Researcher: The target is an ASCH domain-containing protein from Motilibacter rhizosphaerae: MSRLELRPATRSGSGTRTERHFLDYVVDGQPWAARHRLDEVTPLGWGTADLARAAVAQLLVEAPPDLDGRVALYVCAECGDHLCGALTARVSRQDDVVTWSDFADTYWELDRWEHDPTAYVDWRAVRFSLPDYRRALAVALPG

The starting design is a 68-residue minibinder: QGELVRVVASNPKRDSVKAWREKDGQRRVVEIPVGEELYAREADDPDEVQVRYHIRWFYVPRADVEPL

Here is the predicted structure of the unmutated complex.
């Protein structure tokens, strides 16, 4: 079992890049994005309260996945629109274990959802204890 | 991902460059505005670079990017 935390992170901005302050996934004490060299941001800690609640509910498997059966782990840092694309996973829940698996780039193109796992073929599934996972994700919720 | 690059046009009168990706046996082409700063990685072809744009990896000519 891995341990999830959420910690503040910054995606640096410039004249053409939007600076983003977000909550990043920290898995077993290590920032998950740094391990994987991502330029995307999580949907947590910078959007509206409704968007935060929707993202958390999907990560908890308490709402239907938004992206053709998959949940956005990371979204485009410029807009956050799921149609633009997201790094997604299948998020499943069984016997108080939450699993992230089957990672892909997911986007809407040619009037359909497309899932491209090519960059993630060697990414391993991650498993969390549901009570601890829920507690970690509550940090992203307002009030 | 590697390093940040800036999209430049080898023809200075253009305001975008063509970028492409291969999916399901089809080439898909987009235009990326000059001045975009994107994460890049090496492609198998030394005259090409891959850039991260809209949650996708696109090929661009190496001449159309410069390191930051």
């Amino acid at each position: 079992m891995s341990r999830l935390e959420l910690r503040p992170a910054t995606r640096s901005g410039s004249g053409t890049r939007t600076e983003r302050h977000f909550l990043d996934y920290v898995v077993d004490g290590q920032p998950w994005a740094a391990r994987h060299r991502l330029d995307e941001v999580t949907p947590l800690g910078w959007g509206t309260a409704d968007l935060a609640r929707a993202a958390v509910a999907q990560l908890l498997v308490e709402a239907p996945p938004d992206l053709d059966g998959r949940v956005a782990l990371y979204v485009c840092a410029e807009c956050g629109d799921h149609l633009c694309g997201a790094l997604t996973a299948r998020v499943s829940r069984q016997d108080d274990v939450v699993t992230w698996s089957d990672f892909a780039d997911t986007y809407w193109e040619l009037d359909r959802w497309e899932h491209d796992p090519t960059a993630y073929v060697d990414w391993r599934a991650v498993r969390f204890s549901l009570p601890d996972y829920r507690r970690a994700l509550a940090v992203a919720l307002p009030g | 991902q590697g390093e940040l690059v800036r999209v430049v046009a080898s023809n200075p009168k253009r305001d975008s460059v063509k970028a492409w990706r291969e999916k399901d046996g089809q080439r898909r082409v987009v235009e990326i505005p000059v001045g975009e700063e994107l994460y890049a990685r090496e492609a198998d072809d030394p005259d090409e670079v891959q850039v991260r744009y809209h949650i996708r990896w696109f090929y661009v000519p190496r001449a159309d990017v410069e390191p930051l």

What is the site like?

Modeller: It spans target loops and strands, mixing acidic Glu40, Asp105 and Glu109 with Cys84, Gly85, Ala86 and aromatic Tyr107. The structures are computed, and every effect on binding comes from a calculated assessment of the interface, not from experiment.

Researcher: Each swap is in the binder and is compared with the parent, the best design so far. What does Val8 to Thr do?

Modeller: The rank is essentially unchanged, so the parent stays. Neither side chain makes lasting target contact from this loop.

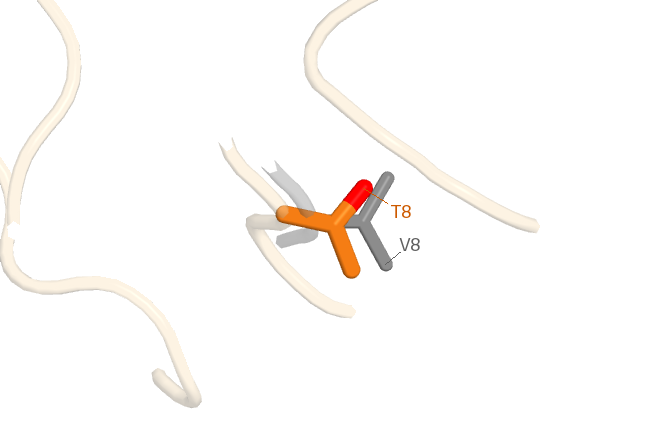
Val8 to Thr, with no target residue near enough to draw; close-ups show old side chains gray, new ones orange and target residues blue. The close-ups each come from a single predicted structure, whose polar contacts are dashed; the text goes by what most predictions agree on, which may be fewer bonds.

Researcher: And Arg56 to Val, in strand 6?

Modeller: It ranks lower. Arginine hydrogen-bonds to the target's Cys84 backbone, lies against Tyr107 and forms a salt bridge with Glu109. Valine lacks the reach and charge, which may be why the mutant cannot be placed reliably.

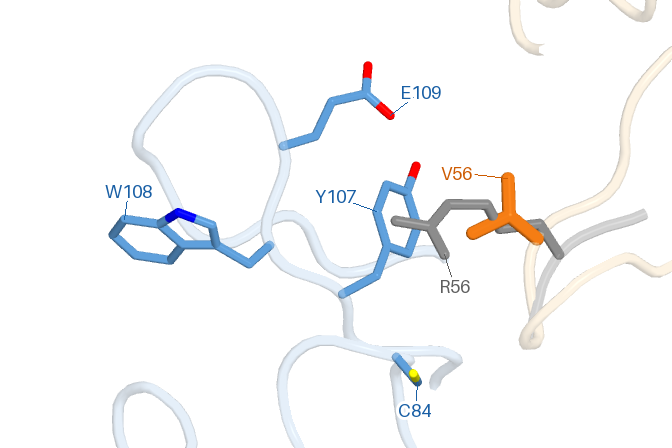
Arg56 to Val beside target Cys84, Tyr107 and Glu109.

Researcher: What about Arg28 to His in strand 3, with Glu37 to Arg in strand 4?

Modeller: The modelled interaction weakens, and the placement is uncertain. In the parent, Arg28 pairs with target Glu109 and Glu114, while Glu37 meets Ser14 and Arg17. Losing salt bridges or bringing two arginines together could each be responsible.

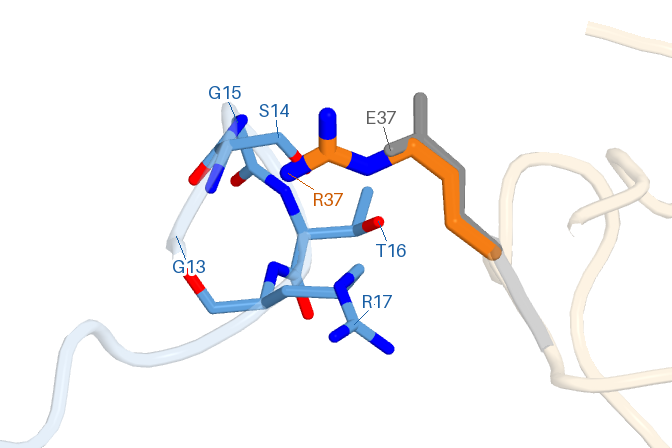
Glu37 to Arg, laid onto the parent's pose, near target Ser14 and Arg17.

Researcher: Leu4 to Phe in strand 1, plus Glu36 to Asp and Arg41 to Asn in strand 4?

Modeller: This mutant ranks higher and becomes the parent. Leu4 only grazes target Arg17, whereas Phe4 rests against His36 and Arg37. Asp36 gives up a faint contact with Thr16, and Asn41 brushes Thr118. The whole pose also shifts, so no single swap earns the credit.

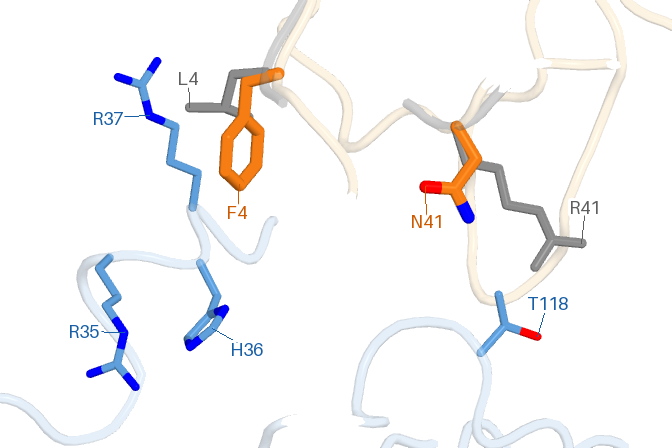
Leu4 to Phe and Arg41 to Asn, with the old binder laid onto the new pose, near target His36, Arg37 and Thr118.

Researcher: Phe4 to Ser, Arg28 to Met and Arg56 to Leu together?

Modeller: It ranks far lower, with no dependable pose. The ring facing target His36 and Arg37 is gone, as are two positive charges near Glu109, though Arg28 only skims it in this parent. Their shares of the loss cannot be separated.

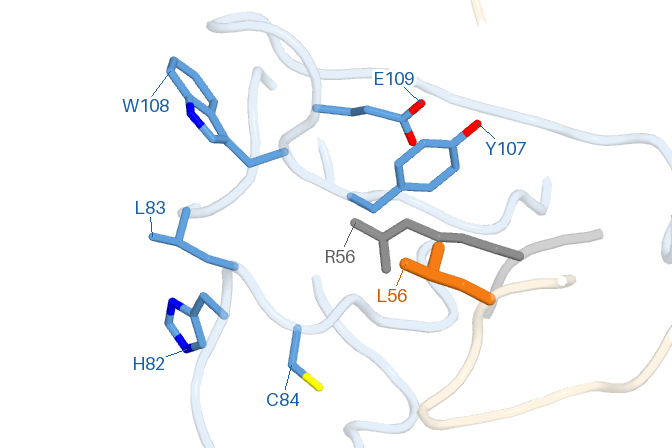
Arg56 to Leu near target Leu83, Tyr107 and Glu109.

Researcher: Arg56 to Glu alone?

Modeller: The modelled interaction gets much weaker, and the docking is doubtful. An acid replaces target Glu109's salt-bridge partner, probably repelling it, and cannot donate arginine's backbone hydrogen bond, here to Leu83.

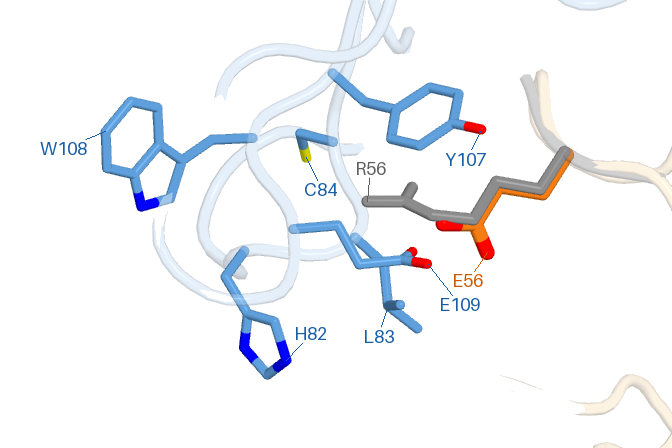
Arg56 to Glu, laid onto the parent's pose, near target Leu83, Tyr107 and Glu109.

Researcher: How does Phe4 to Asn fare?

Modeller: It ranks lower. The small polar side chain loses the contacts with target His36 and Arg37, suggesting that the ring's broad surface contributes.

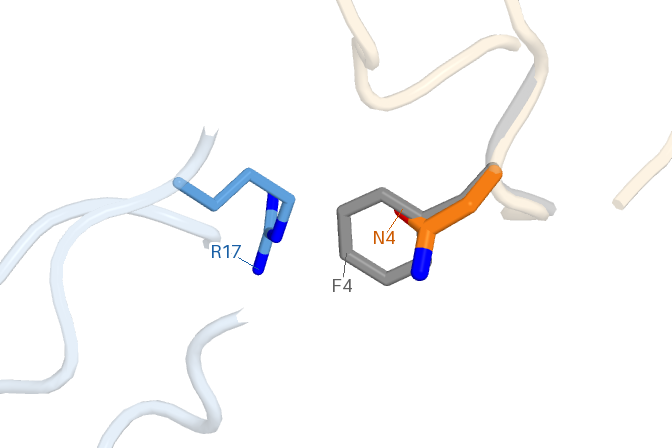
Phe4 to Asn, with the old binder laid onto the new pose, near target Arg17.

Researcher: Arg52 to Asn in strand 5, with Ile55 to Asn in the following loop?

Modeller: The pair weakens the modelled interaction. Asn52 hydrogen-bonds to target Asp105, but arginine's salt bridges to Glu40 and Asp105 disappear, along with its bond to Tyr120. Asn55 stays against Gly85 and Ala86 and adds hydrogen bonds to both acids and the Ala86 backbone. These apparently cannot replace the lost charge, the nonpolar bulk, or both.

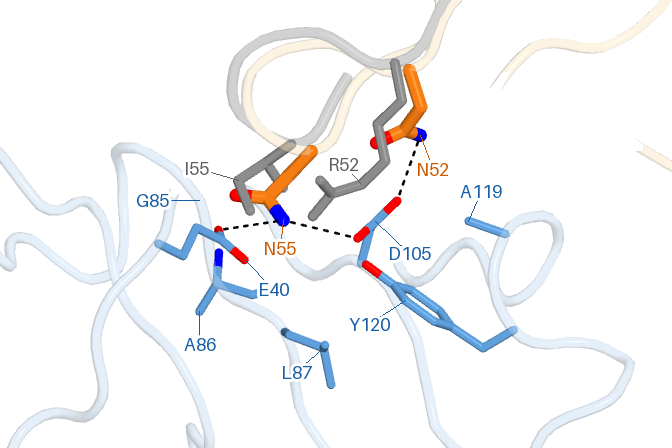
Ile55 to Asn and Arg52 to Asn among target Glu40, Ala86, Asp105 and Tyr120.

Researcher: Arg21 to Met, in strand 2?

Modeller: The mutant ranks lower. Arginine hydrogen-bonds to target Tyr107 and pairs with Glu109, while methionine holds neither. Length without the charged tip seems insufficient.

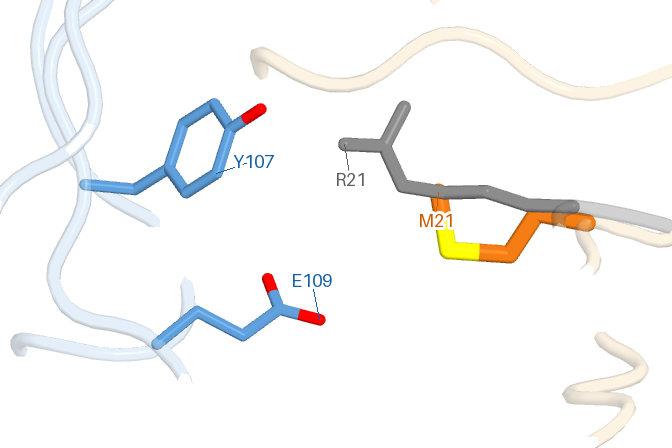
Arg21 to Met beside target Tyr107 and Glu109.

Researcher: And Arg21 to Glu?

Modeller: That ranks far lower, and no trustworthy pose emerges. Reversing the charge beside target Glu109 probably adds repulsion to the loss of the salt bridge.

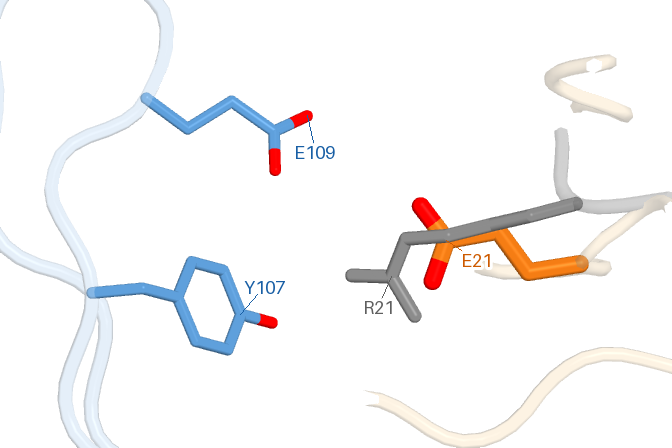
Arg21 to Glu beside target Tyr107 and Glu109.

Researcher: Asp24 to Glu, in a loop?

Modeller: The modelled interaction gets stronger, and the swap is kept. Both acids touch target Leu110 and pair with Arg112, so the contacts do not explain the gain. The extra methylene may ease the geometry.

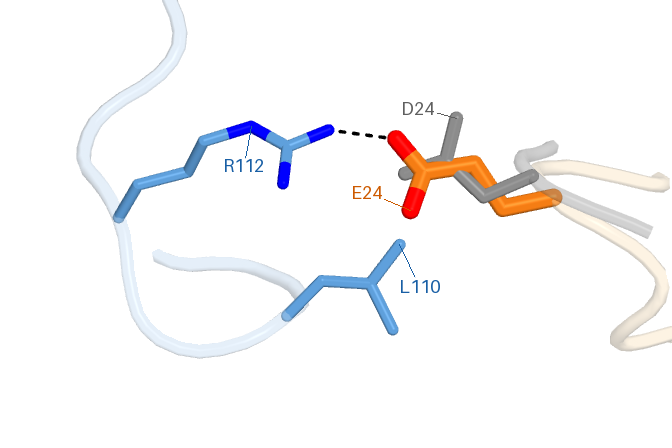
Asp24 to Glu beside target Leu110 and Arg112.

Researcher: His54 to Asn in its loop, with Arg56 to Val and Trp57 to Asp in strand 6?

Modeller: The result ranks far lower, its placement unresolved. His54 has only glancing contacts, but Arg56 ties into target Tyr107, Glu109 and the backbone, and Trp57 covers Thr118 and Ala119. Valine at 56 is already unfavorable alone, while the other swaps' effects remain unclear.

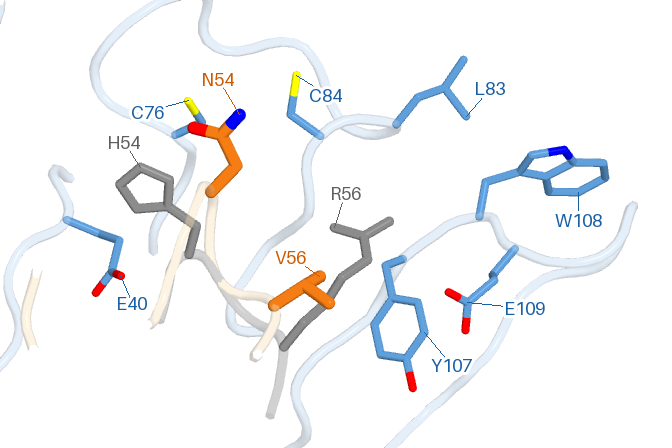
Arg56 to Val and His54 to Asn near target Glu40, Cys84, Tyr107 and Glu109.

Researcher: Ile55 to Glu?

Modeller: A much weaker modelled interaction follows, without a reliable pose. Isoleucine sits over target Gly85 and Ala86, flanked by Glu40 and Asp105, where another acid is probably repelled and costly to bury.

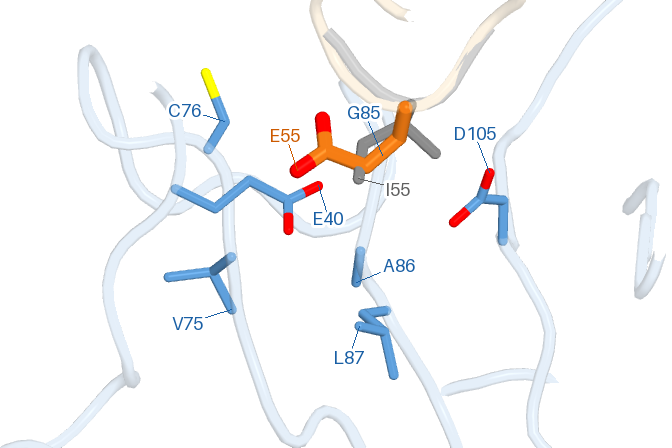
Ile55 to Glu among target Glu40, Gly85, Ala86 and Asp105.

Researcher: Ile55 to Phe?

Modeller: It ranks higher and is the new parent. The ring keeps isoleucine's contacts and also reaches target Val75, Cys76 and Leu87, likely filling this partly nonpolar pocket more completely.

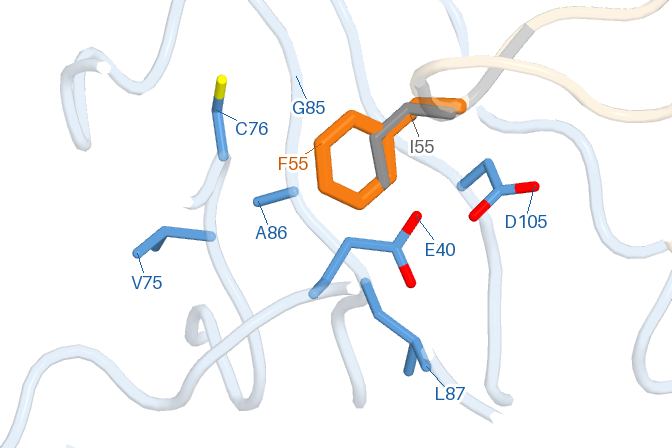
Ile55 to Phe among target Val75, Cys76, Ala86 and Leu87.

Researcher: What does Arg56 to Glu do in this parent?

Modeller: It ranks far lower here too. Glu56 still lies against target Tyr107, but loses the backbone bonds to Cys84 and Trp108 and puts negative charge beside Glu109. Binder Arg28 picks up a salt bridge to Glu109, apparently too little to compensate.

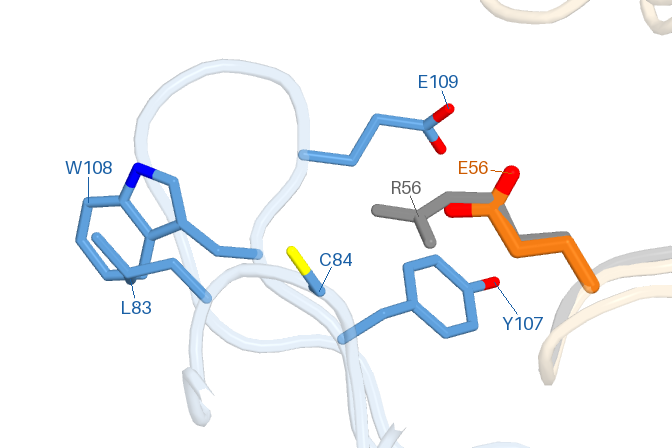
Arg56 to Glu near target Cys84, Tyr107, Trp108 and Glu109.

Researcher: Lys23 to Val in strand 2, with Tyr39 to Met in strand 4?

Modeller: Together they strengthen the modelled interaction, and both carry forward. Lysine pairs with target Glu109 and Glu114 but sits near positive Arg112. Valine gives up those bridges and nestles against Glu109 and Leu110, perhaps relieving repulsion. Met39 touches Ala119 as tyrosine does. Either swap could account for the gain.

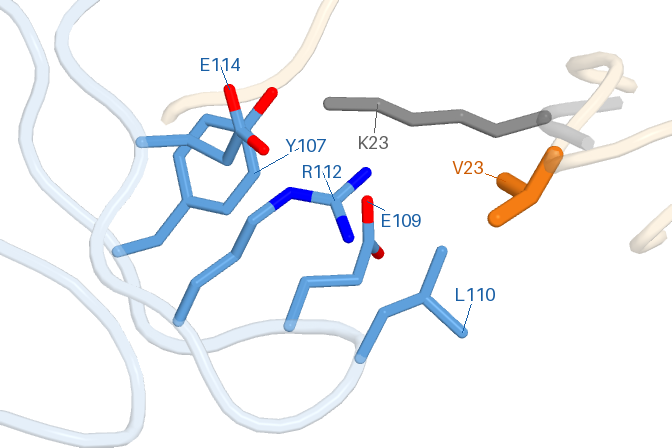
Lys23 to Val near target Glu109, Leu110, Arg112 and Glu114.

Researcher: Gly2 to Ile near the N-terminus, Glu3 to Phe in strand 1, and Asn41 to Lys?

Modeller: This mutant ranks higher, so all three stay. Ile2 gains contact with target Ala119 as Met39 loses it, and Lys41 settles against Thr118, which asparagine only brushes. Position 3 has no lasting contact either way. Better coverage of that target loop may help, but no swap is isolated.

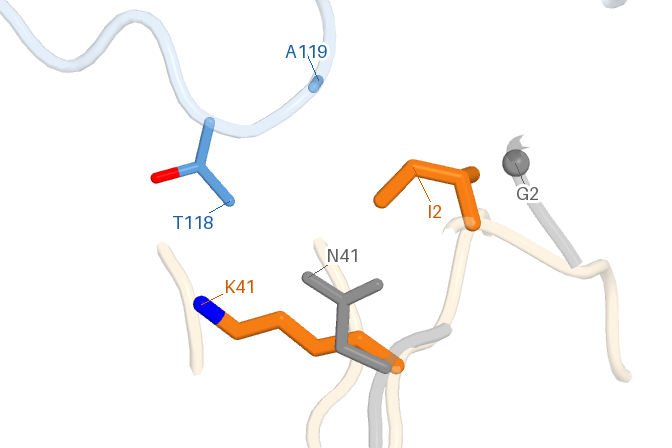
Gly2 to Ile and Asn41 to Lys beside target Thr118 and Ala119.

Researcher: Which design is best overall?

Modeller: That last mutant, which ranks far higher than the start and has a confidently predicted interface: QIFFVRVVASNPKRDSVKAWREVEGQRRVVEIPVGDELMAKEADDPDEVQVRYHFRWFYVPRADVEPL

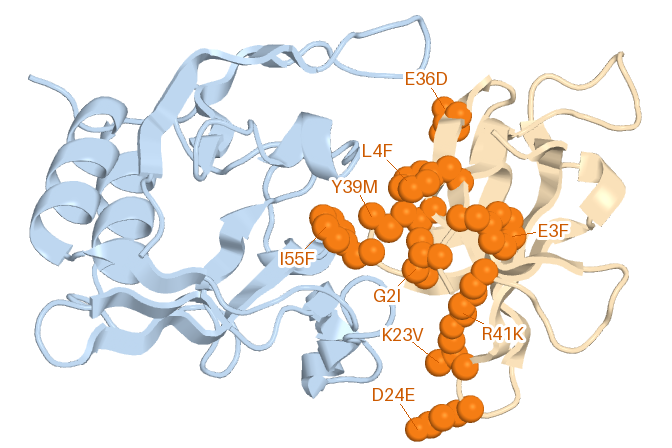
The final complex, with the target pale blue, the binder pale orange and side chains that differ from the start as orange spheres.

Researcher: What does this target want from a binder?

Modeller: The predictions favor arginines at binder positions 21 and 56, facing target Tyr107 and Glu109, and a large nonpolar ring at 55, filling the pocket around Ala86. They also prefer phenylalanine at 4, against Arg37, and glutamate at 24, by Leu110.

Evidence from combined swaps is less direct. It supports keeping Arg52 by target Glu40 and Asp105, Arg28 by Glu109, Val23 against Leu110, and Ile2, Lys41 and Trp57 over Thr118 and Ala119.

The predictions disfavor neutral replacements for Arg21 or Arg56, a small polar residue at 4 and, most strongly, acids at 21, 55 or 56, where the target already carries negative charge.